# Designing an antibody against D-alanine–poly(phosphoribitol) ligase subunit 2

The target, bacterial D-alanine–poly(phosphoribitol) ligase subunit 2: MADLSAVITGFIRENFIAGRSDVSIDPDESLIESGIMDSTGVLELVEYLESTFDIKVEDEELVPENLETVNNIITFLRAKGVA

The starting binder, an antibody Fv: VH: QVQLQESGAELVRPGASVKLSCKASGYTRTIGEFNWVKQRPGQGLEWIGNIDLWLNKINYNQKFKDKATLTVDKSSNTAYIQLSSPTSEDSAVYYCTRRYGRKVYWGQGTTLTVSA VL: DIQLTQSPALMSASPGEKVTMTCSASSSVSSMYWYQQKPRSSPKPWIYLRPNSISGVPARFSGSGSGTSYSLTISSMEAEDAATYYCQQFSSLPSTFGGGTKLELK

Predicted complex (target, then binder):
Amino acid sequence: MADLSAVITGFIRENFIAGRSDVSIDPDESLIESGIMDSTGVLELVEYLESTFDIKVEDEELVPENLETVNNIITFLRAKGVA
Amino acid sequence: QVQLQESGAELVRPGASVKLSCKASGYTRTIGEFNWVKQRPGQGLEWIGNIDLWLNKINYNQKFKDKATLTVDKSSNTAYIQLSSPTSEDSAVYYCTRRYGRKVYWGQGTTLTVSA
Amino acid sequence: DIQLTQSPALMSASPGEKVTMTCSASSSVSSMYWYQQKPRSSPKPWIYLRPNSISGVPARFSGSGSGTSYSLTISSMEAEDAATYYCQQFSSLPSTFGGGTKLELK
């Protein structure tokens, strides 16, 4: 399986910045403050993560500390048992 | 099933503040955004503003910043718009919408009439 | 503010005709929402361009476009398609709507 970073950035690129190949994704920068993803986009991200990795994201886990950066998402997935 | 239920039609006198409500139900999660949209009779649609339920942020169209106040009660998943000092120009249908992922859900609209 | 200009403002089509209407943005947007509105009814979500459409929309409707130029096409007009169609962008705040295209049955 491709590493988590490649999978997550691929989804973000395809769904939130489609057609803007010159936009770089810094894994430690906020996807929201950078303008790459809005807060409704986080719902799309969560649905993707749940289906792709067969996990459940609880409402109390929907916080920026878990989901706002690529590295946050990777850490969150590992805590949910995704290798 | 997902629904937005807006409060009933209102008839108010100029200057009498009014508060409209929009209750969301059937959504799997409470985050997303509530939007309010104005449509005067025979005219197009104007976005008033929204509340981002993930970031707890309220954004206003500058045109409505001194007219509308948006609030939400998260426990009841109900959004509110309060219109200050209404005039006849505020007579319109007010739509509540909820942007939830890629989908936008619309309420039935609340007709506000401000009598002269 | 991103201004959306819909063209034409008013058009007519006979049953079976192909209909195309446009929505032009003053600056590039990443997606476009389309709504159908009939008299005395709320707007209905119709087409979302990036790259999915709303399910339940008749197959004769399609959308295309990117950047500053978007269109909505009806491959074969039917009587129930007479309505006003609006476009909306959420790429830049404030969110804005086009002025609408009123499609009448000829």

The target site combines hydrophobic residues, including Ile32, Val42, Leu43 and Leu62, with polar Ser39 and Thr40 and acidic Asp38, Glu44, Glu50 and Asp59. Binder residues are labeled heavy or light and numbered sequentially along each chain. All structures and binding effects here are computed, not measured.

## 1. Heavy Trp54 to Phe and heavy Arg102 to Tyr

Heavy Trp54, in CDR-H2, lies against the target's hydrophobic patch around Ile32, Val42 and Pro64 and hydrogen-bonds to its Leu62 backbone. Heavy Arg102, in CDR-H3, bonds to target Asn15 and Glu44. What is modeled is this pair of swaps, and it appears to enhance binding. Both carry forward.

Heavy Phe54 gives up the hydrogen bond but adds packing on target Leu62 and Leu67, while heavy Tyr102 only grazes the target. Better hydrophobic fit may outweigh the lost polar bonds, which include heavy Arg29's salt bridge to target Asp59.

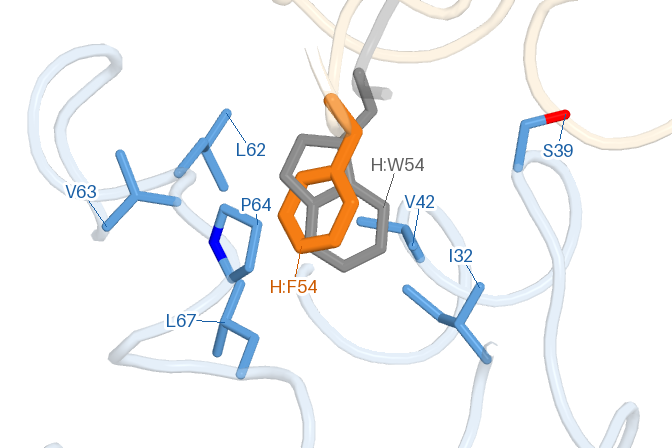
Heavy Trp54 to Phe near target Ile32, Leu62 and Leu67, with the old side chain gray, the new one orange and target residues blue. The close-ups each come from a single predicted structure, whose polar contacts are dashed; the text follows the consensus of the predictions, so the two can differ.

## 2. Heavy Thr30 to Ile and heavy Leu55 to Pro

Heavy Thr30, in CDR-H1, brushes target Asp59, and heavy Leu55 rests on target Ile32. After these swaps, the binder is predicted to hold on far more loosely than the running best does.

Heavy Ile30 finds no steady partner. Heavy Pro55 still meets target Ile32, but heavy Phe54 loses target Leu67, perhaps because proline constrains the loop.

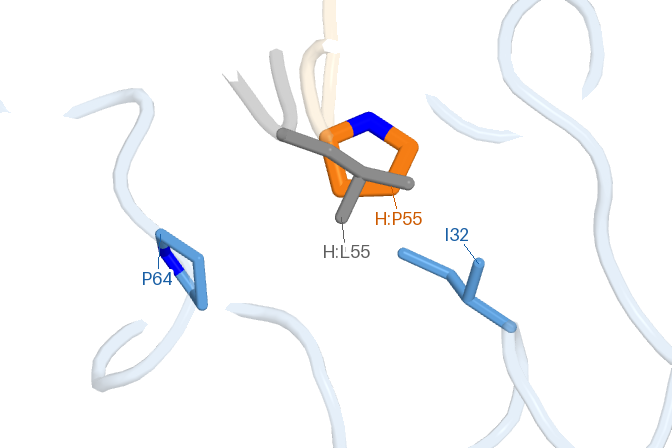
Heavy Leu55 to Pro beside target Ile32 and Pro64.

## 3. Heavy Thr30 to Ser and heavy Glu33 to Gln

Heavy Thr30 and Glu33 lightly touch target Asp59 and Ser39, respectively. The swaps may, by prediction, render the binder more potent at binding than the running best. Both carry forward.

Heavy Ser30 behaves like the threonine, while heavy Gln33 packs on target Thr40. Removing a negative charge plausibly suits this acidic surface.

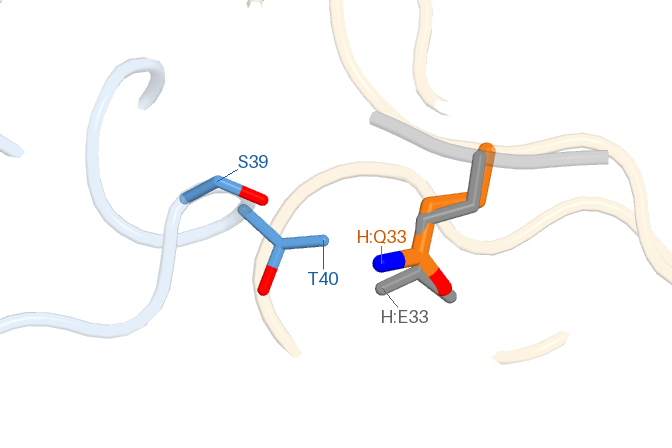
Heavy Glu33 to Gln beside target Ser39 and Thr40.

## 4. Heavy Tyr27 to Phe and heavy Ser30 to Pro

Heavy Tyr27 has no steady target contact, and heavy Ser30 skims target Asp59. This candidate, as modeled, appears to enhance binding and becomes the running best.

Heavy Phe27 stays off the target, heavy Pro30 packs on target Asp59, and heavy Tyr102 gains a backbone hydrogen bond to target Glu44. Proline may steady CDR-H1, though neither swap is tested alone.

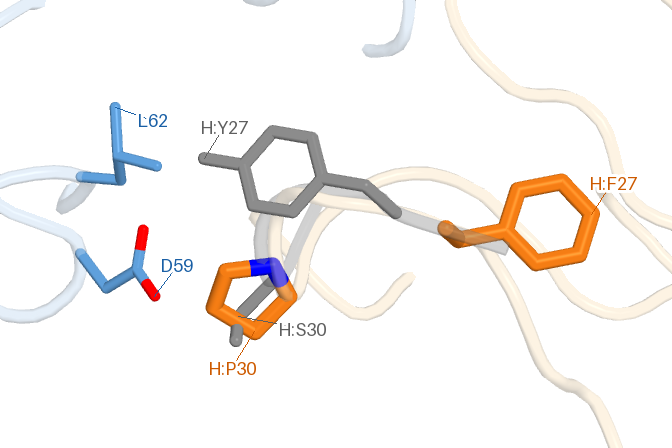
Heavy Ser30 to Pro and Tyr27 to Phe, with target Asp59 and Leu62.

## 5. Heavy Gly101 to Glu and light Phe90 to Arg

The heavy Gly101 backbone hydrogen-bonds to target Thr40, and light Phe90, in CDR-L3, grazes target Asp38. After the swaps, the computed grip is far looser than that of the running best.

Light Arg90 forms a salt bridge with target Asp38, but heavy Glu101 loses the backbone bond and sits near target Glu47. That loss and the repulsion between like charges probably outweigh the gain.

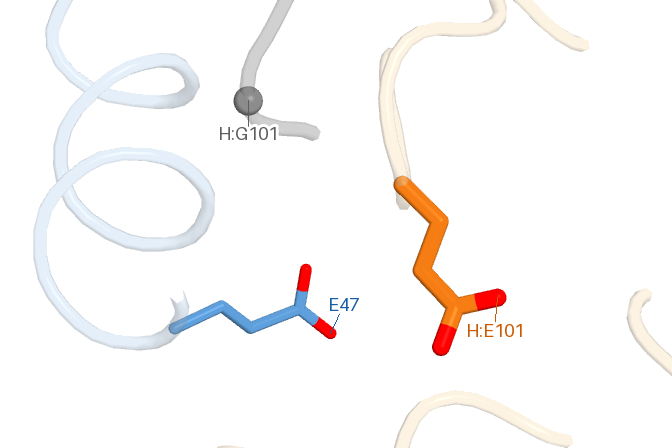
Heavy Gly101 to Glu near target Glu47, with the old binder laid onto the new pose.

## 6. Heavy Arg29 to Leu and heavy Arg99 to Lys

In the running best, heavy Arg29 forms salt bridges with target Glu50 and Asp59, hydrogen-bonds to the target's Val57 backbone and packs on its Leu62. Heavy Arg99 pairs with target Asp38 and bonds to Thr40. The swaps are predicted to render the binder far less potent at binding.

Heavy Lys99 preserves the arginine's contacts, whereas heavy Leu29 keeps only target Leu62. The lost polar network is the likelier cause.

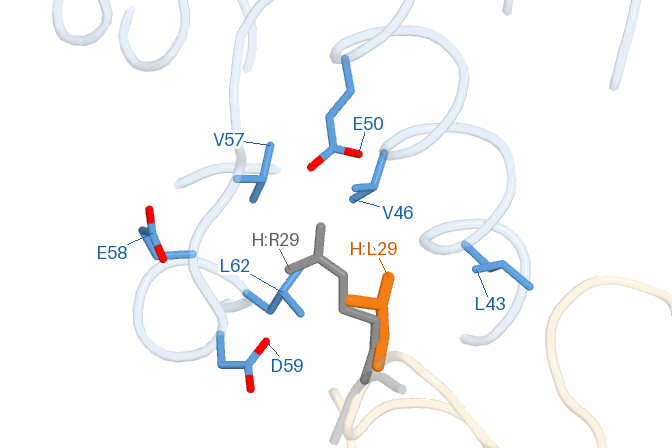
Heavy Arg29 to Leu among target Glu50, Val57, Asp59 and Leu62.

## 7. Heavy Asp52 to Gly and heavy Leu55 to Arg

Heavy Asp52 hydrogen-bonds to target Ser39, and heavy Leu55 lies against target Ile32 and Ser39. What is modeled here appears to impair binding severely.

The complex cannot be placed reliably, so the new contacts are unknown. Removing a hydrogen bond and putting a charge beside a hydrophobic residue could each contribute.

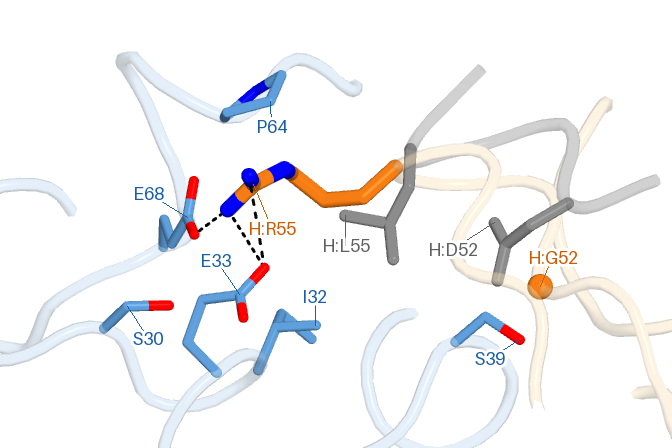
Heavy Leu55 to Arg and Asp52 to Gly, with target Ile32, Ser39 and Pro64.

## 8. Heavy Arg29 to His and heavy Gly101 to Leu

Heavy Arg29 bridges target Glu50 and Asp59, while heavy Gly101 bonds to target Thr40. After these swaps, the binder is expected to hold on much more loosely than the running best does.

Both new residues pack on target Leu43, but the old polar bonds disappear. Histidine, shorter and mostly neutral, seems a poor substitute between acids.

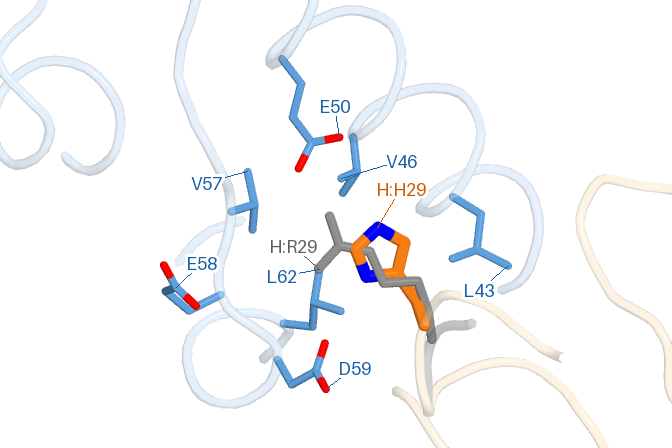
Heavy Arg29 to His near target Leu43, Glu50 and Asp59.

## 9. Heavy Gly32 to Gln and heavy Phe54 to Tyr

Heavy Gly32 has no steady target partner, and heavy Phe54 covers the hydrophobic patch. The swaps may leave the binder far less potent in predicted binding than the running best.

Heavy Tyr54 keeps most of the patch but trades target Leu67 for Ser39, and heavy Gln32 stays off the target. The hydroxyl may fit poorly, or the loop may need its glycine; the contacts do not settle this.

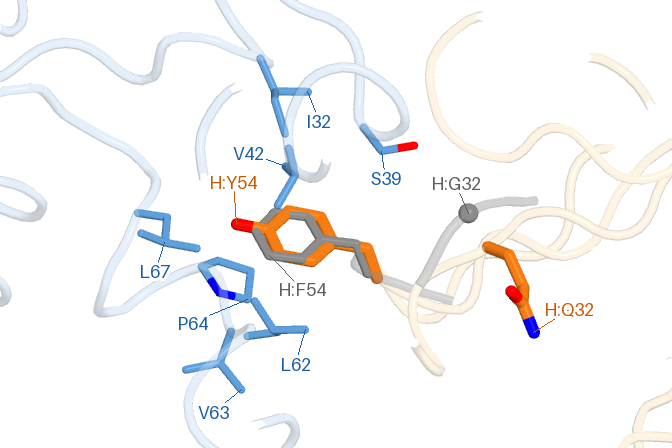
Heavy Phe54 to Tyr and Gly32 to Gln, with target Ser39, Leu62 and Leu67.

## 10. Heavy Phe54 to Val and heavy Arg99 to Asn

Heavy Phe54 spans the patch from target Ile32 to Leu67, and heavy Arg99 engages target Asp38 and Thr40. As modeled, this pair appears to impair binding greatly.

Heavy Val54 reaches only target Leu62, and heavy Asn99 just brushes target Thr40, with no salt bridge. Both side chains look too short.

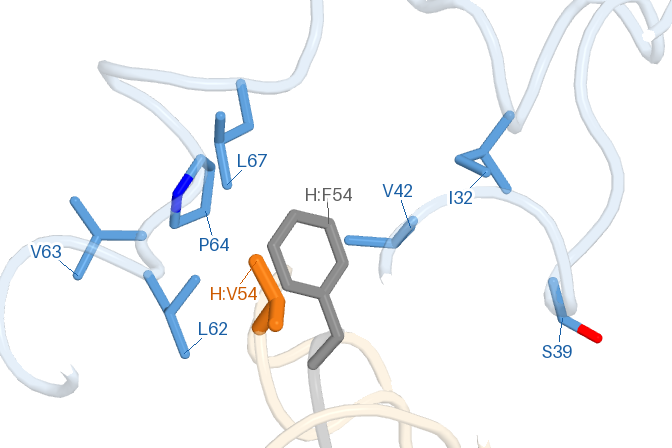
Heavy Phe54 to Val amid target Ile32, Val42, Leu62 and Leu67.

## 11. Heavy Gln33 to Glu and light Phe90 to Glu

Heavy Gln33 now hydrogen-bonds to target Ser39 and packs on Thr40, while light Phe90 skims target Asp38. After the swaps, the predicted hold is far looser than that of the running best.

Heavy Glu33 keeps the hydrogen bond but loses the packing, and light Glu90 has no steady contact. Added negative charge near target Asp38 is probably unfavorable, consistent with candidate 3.

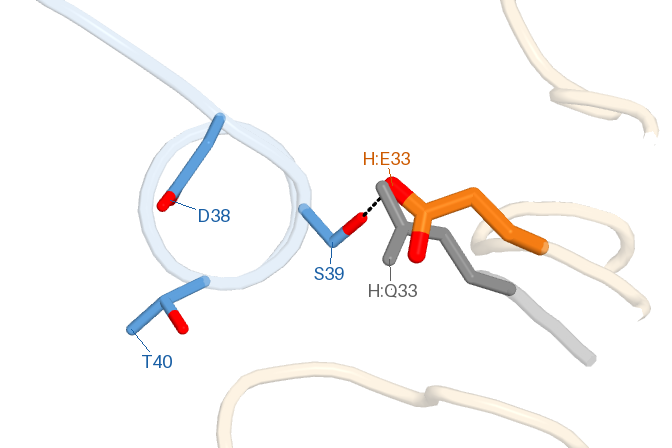
Heavy Gln33 to Glu beside target Asp38, Ser39 and Thr40.

## 12. Heavy Phe54 to Ile and light Arg50 to Asn

Heavy Phe54 sits on the hydrophobic patch, whereas light Arg50, in CDR-L2, has no steady target contact. These swaps are computed to render the binder far less potent at binding.

Heavy Ile54 retains only target Val42 and Leu62, and light Asn50 stays clear. As with valine, a branched side chain seems unable to replace the ring.

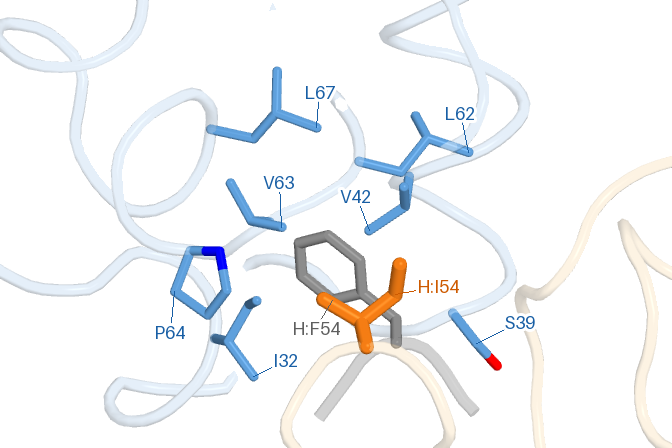
Heavy Phe54 to Ile amid target Val42, Leu62, Pro64 and Leu67.

## 13. Heavy Arg29 to Tyr and heavy Pro30 to Thr

Heavy Arg29 bonds to target Glu50, Val57 and Asp59, and heavy Pro30 rests on target Asp59. The modeled pair appears to impair binding, plainly but not severely.

Heavy Tyr29 hydrogen-bonds to target Glu50 and the Val57 backbone, and heavy Thr30 to target Asp59. These neutral bonds may partly compensate for the missing salt bridges.

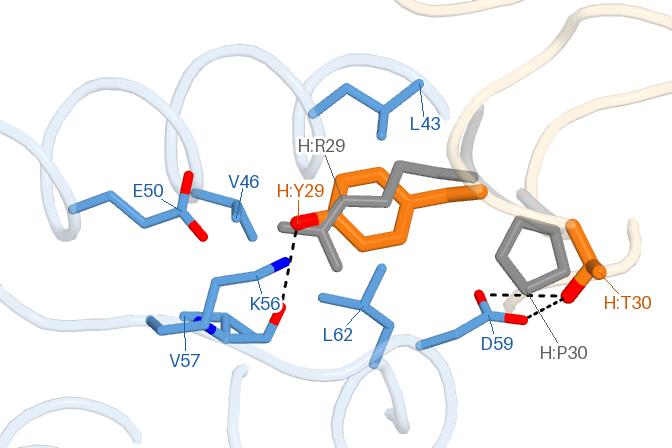
Heavy Arg29 to Tyr and Pro30 to Thr, with target Glu50, Val57 and Asp59.

## 14. Heavy Arg29 to Asn and heavy Gly101 to Ser

Heavy Arg29 pairs with target Glu50 and Asp59, and heavy Gly101 bonds to target Thr40. After these swaps, the binder is predicted to hold on far more loosely than the running best does.

Heavy Asn29 meets only target Leu62, suggesting that polarity without reach is insufficient. Heavy Ser101 packs on target Leu43 but, like glutamate and leucine there, loses the backbone bond.

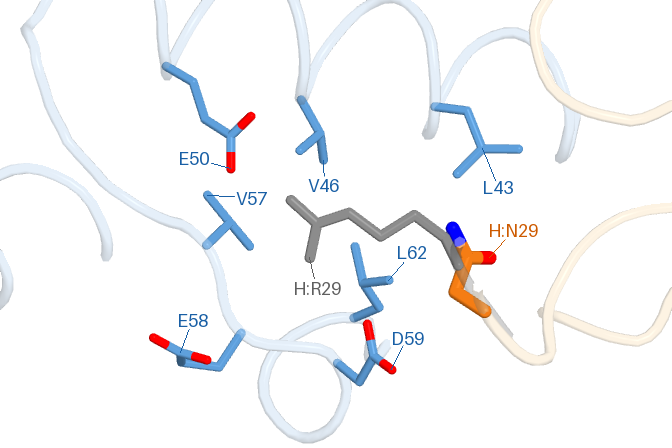
Heavy Arg29 to Asn near target Glu50, Asp59 and Leu62.

## 15. Heavy Arg99 to Tyr and heavy Tyr100 to Arg

Heavy Arg99 forms a salt bridge with target Asp38, and heavy Tyr100 packs on target Leu43. Exchanging them may, by prediction, render the binder far less potent at binding.

Heavy Tyr99 keeps only packing on target Thr40, and heavy Arg100 scarcely reaches target Leu43. Net charge is unchanged, so placement of the charge and the ring appears to matter.

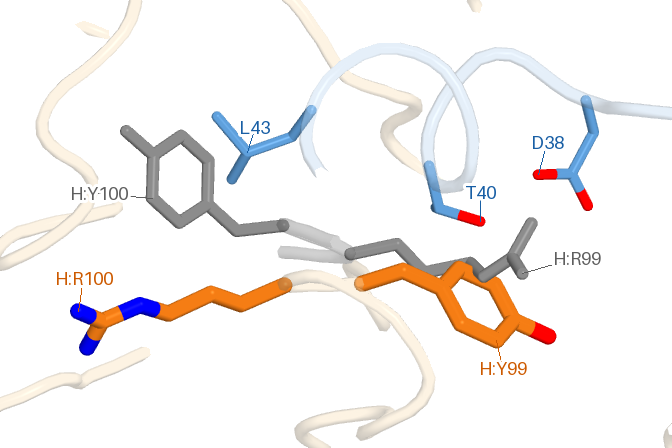
Heavy Arg99 to Tyr and Tyr100 to Arg, with target Asp38, Thr40 and Leu43.

## 16. Heavy Arg29 to Met and heavy Leu55 to Thr

Heavy Arg29 engages target Glu50 and Asp59, while heavy Leu55 packs on target Ile32 and Ser39. What is modeled in this case appears to impair binding greatly.

Heavy Met29 packs on target Leu43, Val46 and Leu62 without polar bonds, and heavy Thr55 makes only glancing contact. Extra packing seemingly cannot offset these losses.

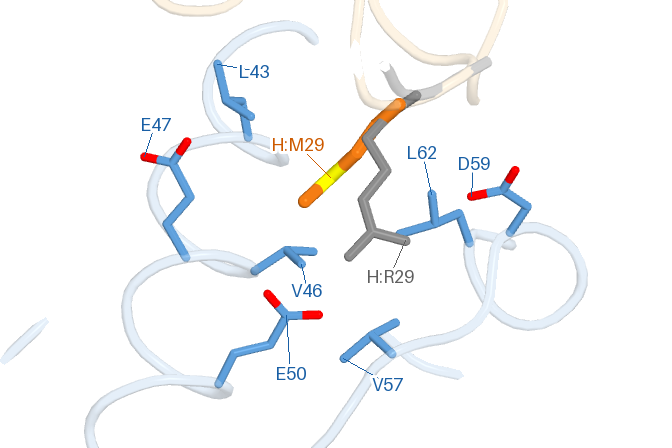
Heavy Arg29 to Met among target Leu43, Val46, Glu50 and Leu62.

## What this target wants from a binder

The best design overall is candidate 4: VH: QVQLQESGAELVRPGASVKLSCKASGFTRPIGQFNWVKQRPGQGLEWIGNIDLFLNKINYNQKFKDKATLTVDKSSNTAYIQLSSPTSEDSAVYYCTRRYGYKVYWGQGTTLTVSA VL: DIQLTQSPALMSASPGEKVTMTCSASSSVSSMYWYQQKPRSSPKPWIYLRPNSISGVPARFSGSGSGTSYSLTISSMEAEDAATYYCQQFSSLPSTFGGGTKLELK

It differs from the start at heavy Phe27, Pro30, Gln33, Phe54 and Tyr102. Its modeled interface is confident, and its predicted binding is far better than the start's.

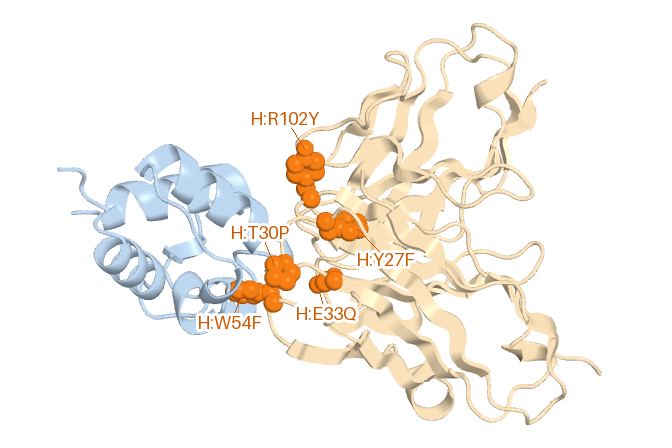
The final complex, with the target pale blue, the binder pale orange and side chains that differ from the start as orange spheres.

Because the swaps come in pairs, individual roles remain inferences. The predictions favor long, positive side chains facing the target's acids: heavy Arg29 at Glu50 and Asp59, and heavy Arg99 at Asp38. For its hydrophobic surface, they favor heavy Phe54 across the patch, heavy Leu55 on Ile32, and heavy Ile31 and Tyr100 on Leu43. Heavy Asp52 and neutral Gln33 bond to target Ser39, heavy Pro30 rests on target Asp59, and the backbones of heavy Gly101 and Tyr102 bond to target Thr40 and Glu44.

The predictions disfavor removing the charge at heavy 29 or 99, putting a branched aliphatic side chain at heavy 54, replacing heavy Gly101, and adding acidic residues near the target's own.